Point mutations in a nanobody designed against a Streptomyces DUF4873 domain-containing protein

The target was a DUF4873 domain-containing protein from an unclassified Streptomyces.

Target sequence: MPRHIESDAVLVIDGTEWAVYARVSIFGDGAQVKGWFGSLRSDDLRLERELLNARVAILRMPDGKEGLIRTSDGPSSRRGEVAFTGSGRPPA

Starting nanobody, numbered sequentially rather than by an antibody scheme: QVQLVESGGGLVQAGGSLRLSCAASGFTFEIEVMAWYRQAPGKEREWVAAIDAIVGPTKYADSVKGRFTISRDNAKNTVYLQMNSLKPEDTAVYYCYVYAGEDYWGQGTQVTVSA

In silico complex, binder last:
């Protein structure tokens, strides 16, 4: 069964922290994670541009767990949502 | 109200191809991760493929990697599963899936692969 996390979180881009709302979906075969994806929402209109310029960032959940994320090269989401792909271990 | 309607299933011989479609409505399609699952008789529902929001990267179960391709058309609110080199082991009901506040499943479309 799929796993999902929705939470306020911190996105770290080149050492700068941004408050975000994160939605994370985790997929895999049985217990083995094969991928995780999601989206970020922020009240700060600059976040999308900064993340797309940096291409990578760290997503930190309230419990301190972190995951590396990347953006795609495509157009951004509507209404300030930015899609991402997880790399490595999810922040769960 | 969220709706997911699968189509494109059918009977096909081993080695053949099918393309499944899932028409979605009732949520903001482009910002949601979409996935396909399948369930064979007497087995638990298993994950097949997922595609990230927007025009996102894809991930696949090991059993279908290299044979199946998930894609999406955000203008049509539709996700697809192109299934090539089908095997009898791919016989199952295929379900479209989204999490939009809670889990939503389509009614499923039957795929039957004969030897």

All structures and effects on binding described here were predicted by computation, not measured in the laboratory.

1. The A53P mutant was evaluated, and it was predicted to be a much looser binder than the baseline, which was then the starting design. A53, in CDR2, had only grazed target A83, yet with proline there the complex could not be modelled reliably. So marginal a contact hardly explained the loss. Proline restricts the backbone and lacks an amide hydrogen, so it may have distorted the loop.

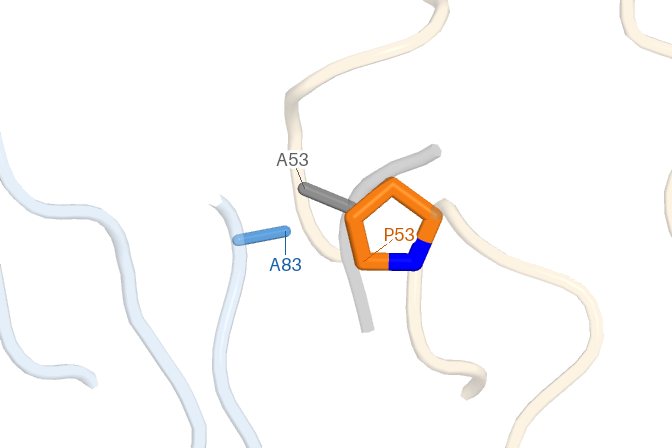
A53P near target A83, with the old side chain in gray, the new one in orange and target residues in blue. In every panel, a dashed line is a polar contact in that particular model; the description keeps to bonds found in a majority of the models.

2. The nanobody bearing K59N was predicted to engage the target less tightly than the baseline did. K59, in CDR2, had lain against G35 and F37 on a target strand, whereas the mutant had no dependable binding geometry. The long hydrocarbon stem of lysine can cover a glycine and the edge of an aromatic ring, which the short, polar asparagine probably could not do.

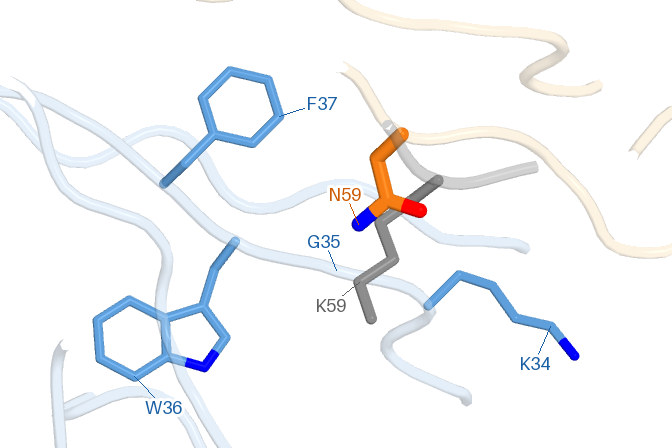
K59N with target K34, G35, W36 and F37.

3. The predicted affinity of the A50F mutant was far lower than that of the baseline. The methyl group of A50, in CDR2, had rested against target F27, and the larger side chain left the placement of the nanobody uncertain. Although aromatic rings often pair well, there seemed to be no room for another ring here.

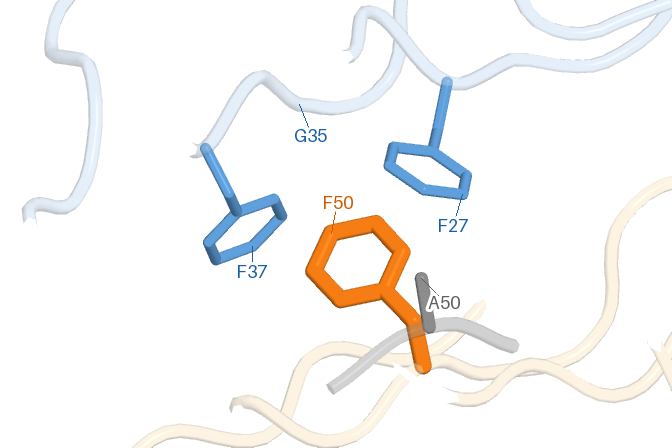
A50F with target F27, G35 and F37.

4. When A50L was introduced into the baseline, predicted binding was greatly weakened. The contact between A50 and target F27 again gave way to an unreliable model. Leucine and phenylalanine are both hydrophobic and both much larger than alanine, which suggested that size was the limitation and that a small residue let the nanobody sit close against F27.

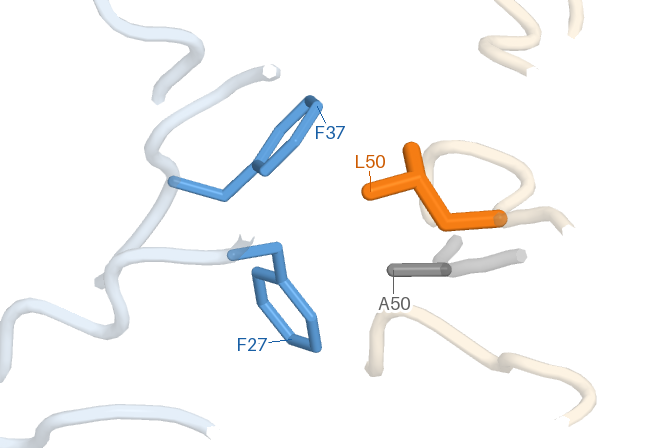
A50L with target F27 and F37.

5. Y99L gave a nanobody that was expected to bind far more loosely than the baseline. Y99, in CDR3, had leaned on H4 in a strand near the target's N terminus, and no trustworthy complex emerged with leucine. Leucine kept hydrophobic bulk but gave up the flat ring and the hydroxyl, either of which may have suited the histidine.

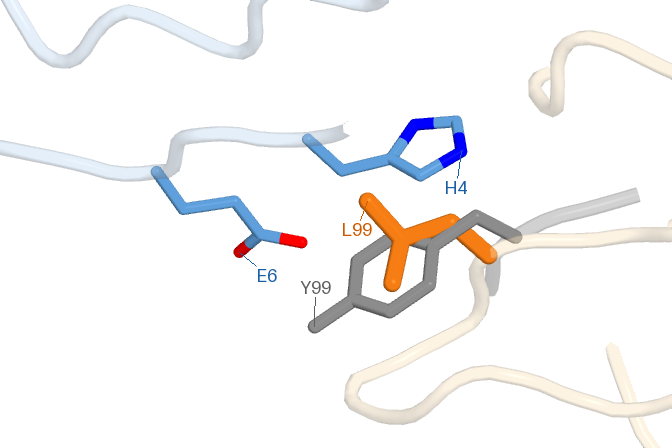
Y99L with target H4 and E6.

6. The nanobody carrying E32V was modelled as holding the target about as tightly as the baseline did. E32, in CDR1, had formed a salt bridge with target R23, while valine made no lasting contact. Elsewhere, nanobody Y37 reached target F27, nanobody V55 met target P75, and nanobody D52 hydrogen-bonded to the backbone of target G38. Either the salt bridge was worth little or these gains offset its loss. The mutation was not retained.

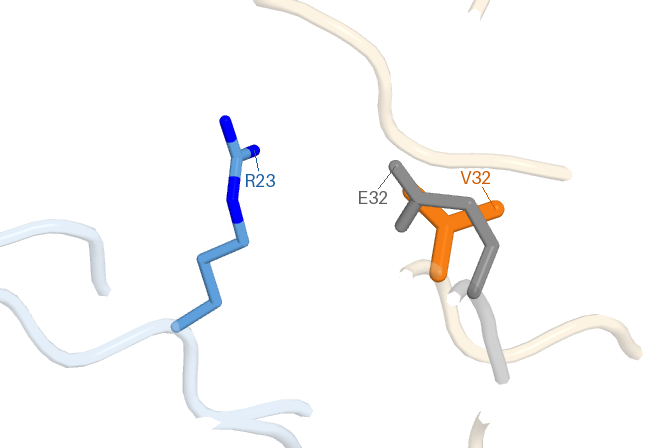
E32V with target R23.

7. For V33Q, the computed affinity fell far below that of the baseline. V33, in CDR1, had nestled against both F27 and F37 of the target, and the glutamine mutant could not be positioned with any certainty. A compact hydrocarbon suits such an aromatic patch, whereas glutamine probably brought in a polar amide that was costly to bury.

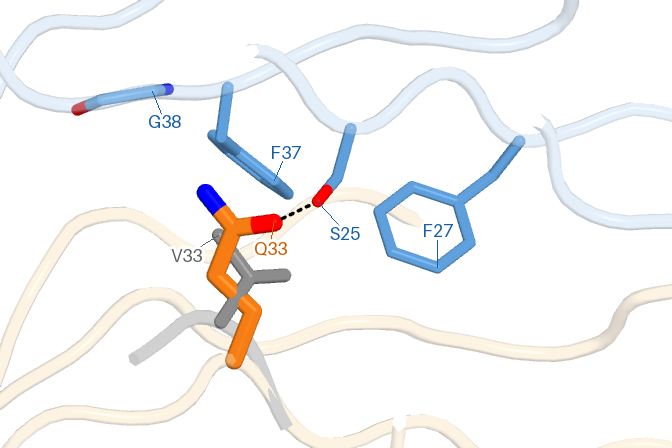
V33Q with target S25, F27, F37 and G38.

8. Introducing I54L left predicted binding essentially unchanged. I54, in CDR2, had touched target S76 and A83, and leucine kept only the contact with S76. The isoleucine's branching and its contact with A83 therefore appeared to be dispensable, and the baseline stayed as it was.

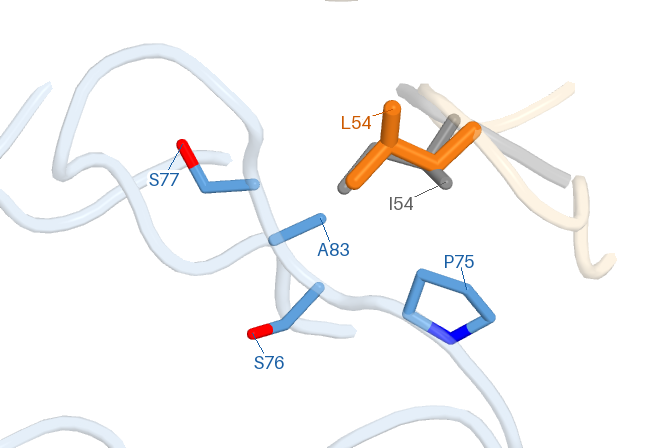
I54L with target P75, S76, S77 and A83.

9. I54R was evaluated, and the resulting nanobody was predicted to be about as tight a binder as the baseline. Arginine gave up the isoleucine's contacts with target S76 and A83 and instead hydrogen-bonded to the backbone of target S72. Acceptance of both leucine and a long, charged residue suggested a permissive position, perhaps partly open to solvent. I54 was kept.

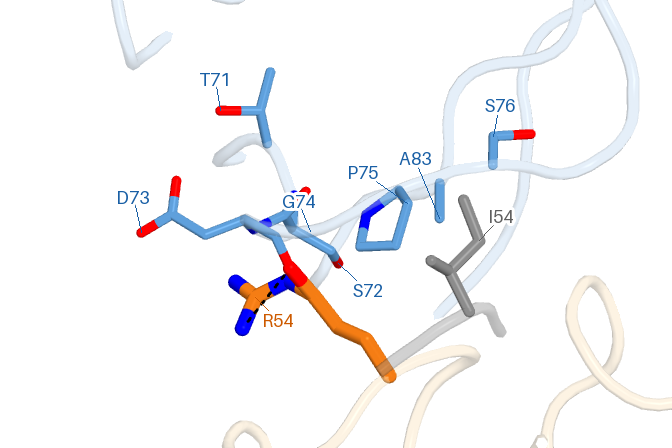
I54R with target S72, S76, A83 and nearby residues.

10. The nanobody bearing Y97F was predicted to engage the target more tightly than the baseline did. Y97, in CDR3, had contacted target P2 and H4 and had hydrogen-bonded to H4. Phenylalanine lost the hydrogen bond but stayed against both residues. In addition, nanobody E30 gained a salt bridge with target R79, and nanobody V55 came against target P75. The ring seemed to be the useful part, and the hydrogen bond may not have repaid the cost of taking the hydroxyl out of water. This mutant became the baseline.

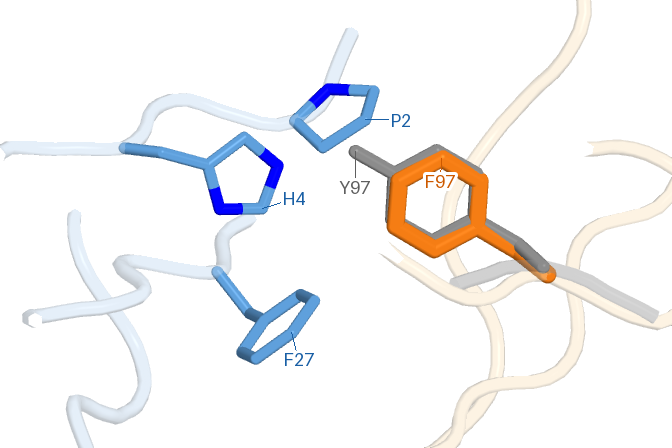
Y97F with target P2, H4 and F27.

11. The predicted affinity of the E32K mutant was higher than that of the Y97F baseline. The charge reversal replaced the salt bridge to target R23 with one to target E6, and the nanobody shifted on the target. Nanobody V33 gained contact with target H4, and framework W47 formed a backbone hydrogen bond to target D29, although framework E46 also came close to the like charge of D29. Nanobody E30, A35 and I54 lost their packing against target R78, F27 and S76, respectively. Since removing the negative charge with valine had made little difference, the benefit probably came from the new pairing with E6 and the accompanying shift. E32K was carried forward with Y97F.

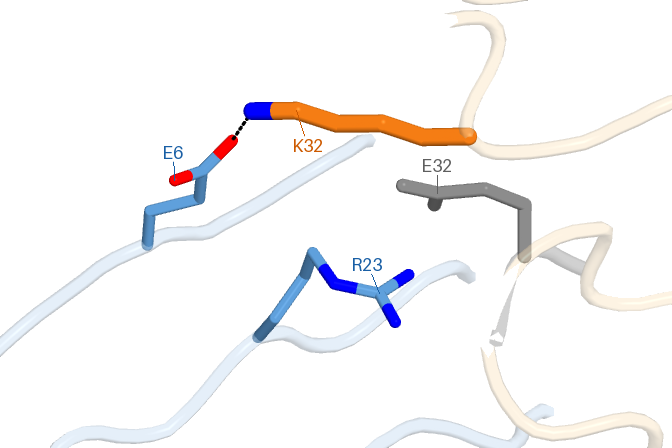
E32K with target E6 and R23.

12. When V33T was introduced into this baseline, predicted binding was severely weakened. V33 by then lay against target H4, F27 and F37, and the threonine mutant yielded no credible arrangement of the complex. Threonine has nearly the shape of valine, with a hydroxyl in place of one methyl group, so the result pointed to polarity as a problem even without added bulk.

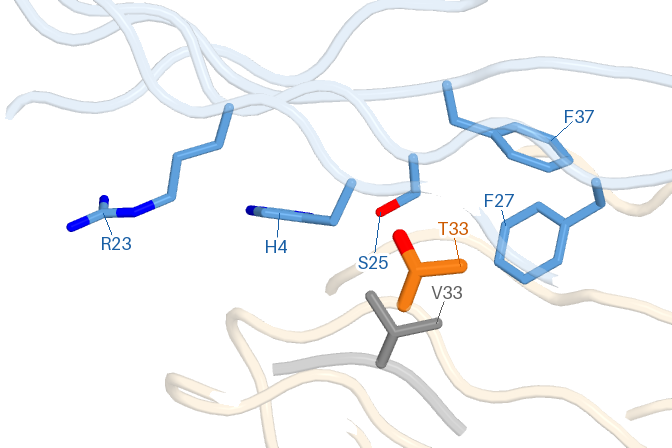
V33T with target H4, F27, F37 and nearby residues.

13. E30R produced a nanobody that was predicted to be a looser binder than the baseline. E30, in CDR1, had formed a salt bridge with target R79. Arginine lost that pairing and placed a positive charge near R78 in a target loop. These adjacent target arginines plausibly favored an acidic partner and repelled a basic one.

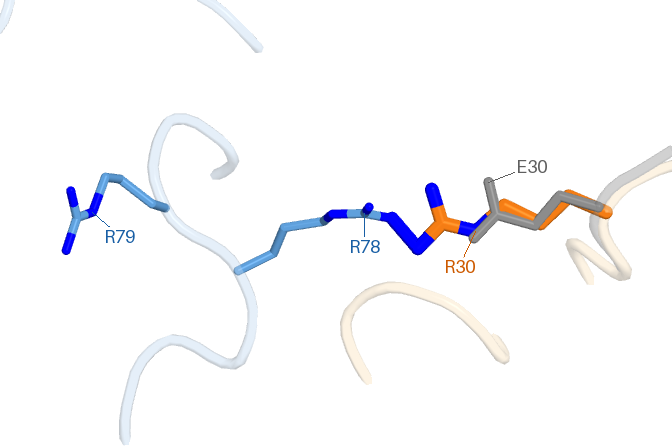
E30R with target R78 and R79.

14. The nanobody carrying T58I was expected to hold the target about as tightly as the baseline did. At this CDR2 position, threonine and isoleucine alike only brushed target F37. The added hydrophobicity apparently found little surface to cover, and the mutation was not kept.

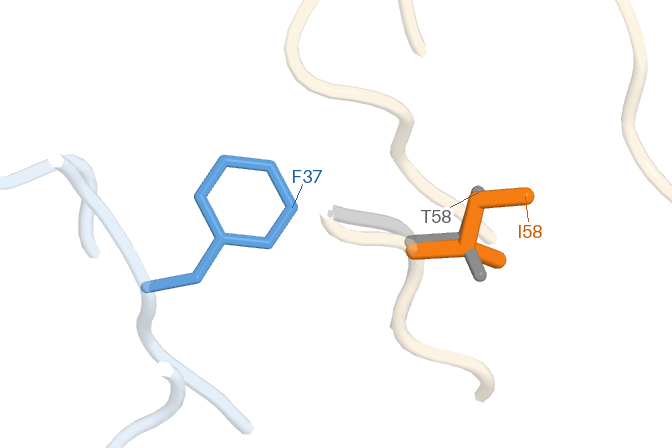
T58I with target F37.

15. The computed affinity of the Y99V mutant was much lower than that of the baseline. Valine still contacted target H4, as tyrosine had, so the contacts alone did not account for the drop. Together with Y99L, the result suggested that an aliphatic side chain could not replace the broad face of tyrosine, although the roles of the ring and the hydroxyl were not separated.

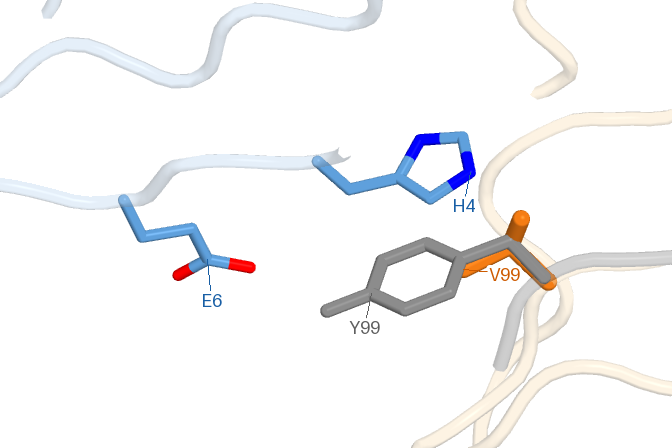
Y99V with target H4 and E6.

16. Introducing V33H sharply weakened predicted binding relative to the baseline. The valine's contacts with target H4, F27 and F37 were replaced by a complex too uncertain to interpret. Histidine, glutamine and threonine differ in size and shape but all carry polar groups, which supported the inference that this site needed a nonpolar side chain.

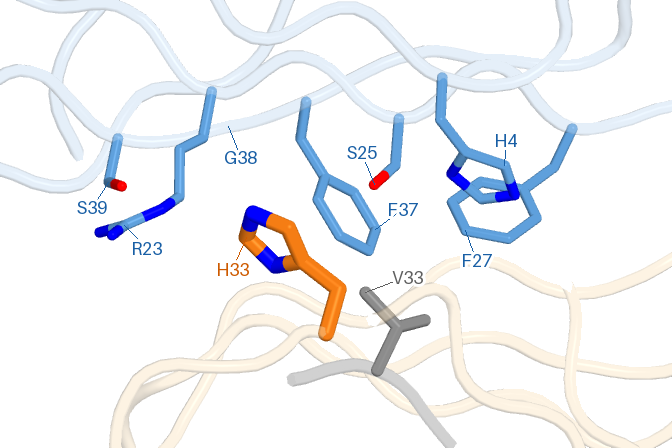
V33H with target H4, F27, F37 and nearby residues.

17. P57V was evaluated, and the resulting nanobody was predicted to be a tighter binder than the baseline. At this CDR2 position, valine lay against target F37 and A83, just as proline had. Nanobody I54 gained contact with target R23 and nanobody K59 with target G35, while nanobody V33 lost contact with target F37. Because position 57 kept its partners, the gain may have come from releasing the proline's backbone constraint and letting CDR2 settle differently. P57V joined the baseline.

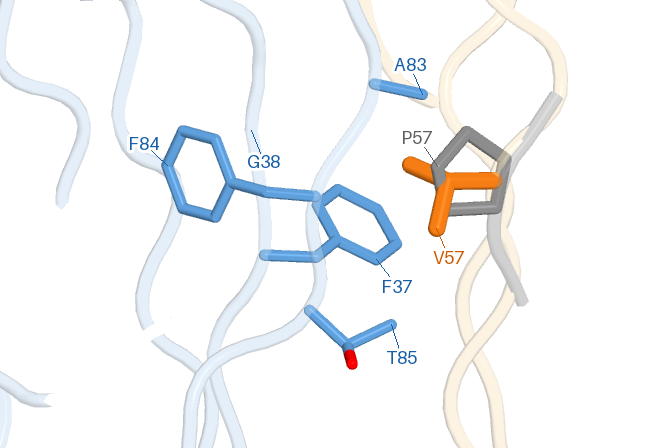
P57V with target F37, G38, A83, F84 and T85.

18. The nanobody bearing E30W was predicted to engage the target less tightly than the baseline did. E30 had no persistent target contact in this baseline, and tryptophan made none either, so direct contacts did not explain the decline. Both E30W and E30R removed a negative charge, which may have helped through longer-range attraction to target R78 and R79.

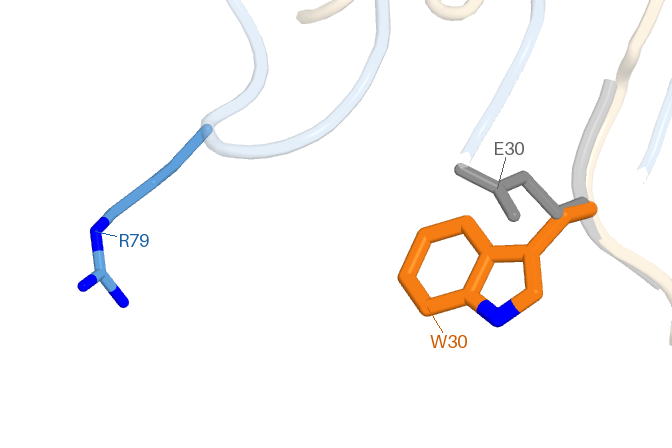
E30W with target R79.

The best design overall combined E32K, P57V and Y97F. It was predicted to bind far better than the starting nanobody, and its interface was modelled with confidence.

Final sequence: QVQLVESGGGLVQAGGSLRLSCAASGFTFEIKVMAWYRQAPGKEREWVAAIDAIVGVTKYADSVKGRFTISRDNAKNTVYLQMNSLKPEDTAVYYCFVYAGEDYWGQGTQVTVSA

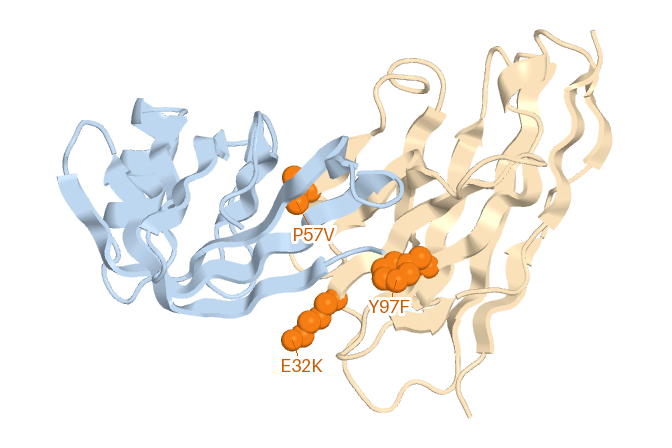
The whole final complex, with the target in pale blue, the nanobody in pale orange and the side chains that differ from the start as orange spheres.

Overall, the predictions favored close, largely nonpolar coverage of the target strands bearing F27 and F37. In the final model, nanobody V33, W47 and A50 met target F27, while nanobody A50, D52, V57 and K59 met target F37. Position 33 favored a nonpolar valine, position 50 a small alanine, position 57 valine over proline, and position 59 a long lysine, which also hydrogen-bonded to the backbone of target G86. Near its N terminus the target appeared to favor aromatic partners, with nanobody Y37, F97 and W105 against target P2 and nanobody Y99 against target H4. Position 97 fared better without a hydroxyl.

Among the charged positions, the predictions favored lysine at nanobody position 32, paired with target E6, and retention of nanobody E30 even without a steady contact. Nanobody D52 formed a salt bridge with target R23 in the final model but was never varied. Nanobody positions 54 and 58 tolerated the substitutions tried. The changes to avoid, according to the predictions, were polar residues at 33, bulk at 50, proline at 53, asparagine at 59, aliphatic replacements for Y99, and arginine or tryptophan at 30.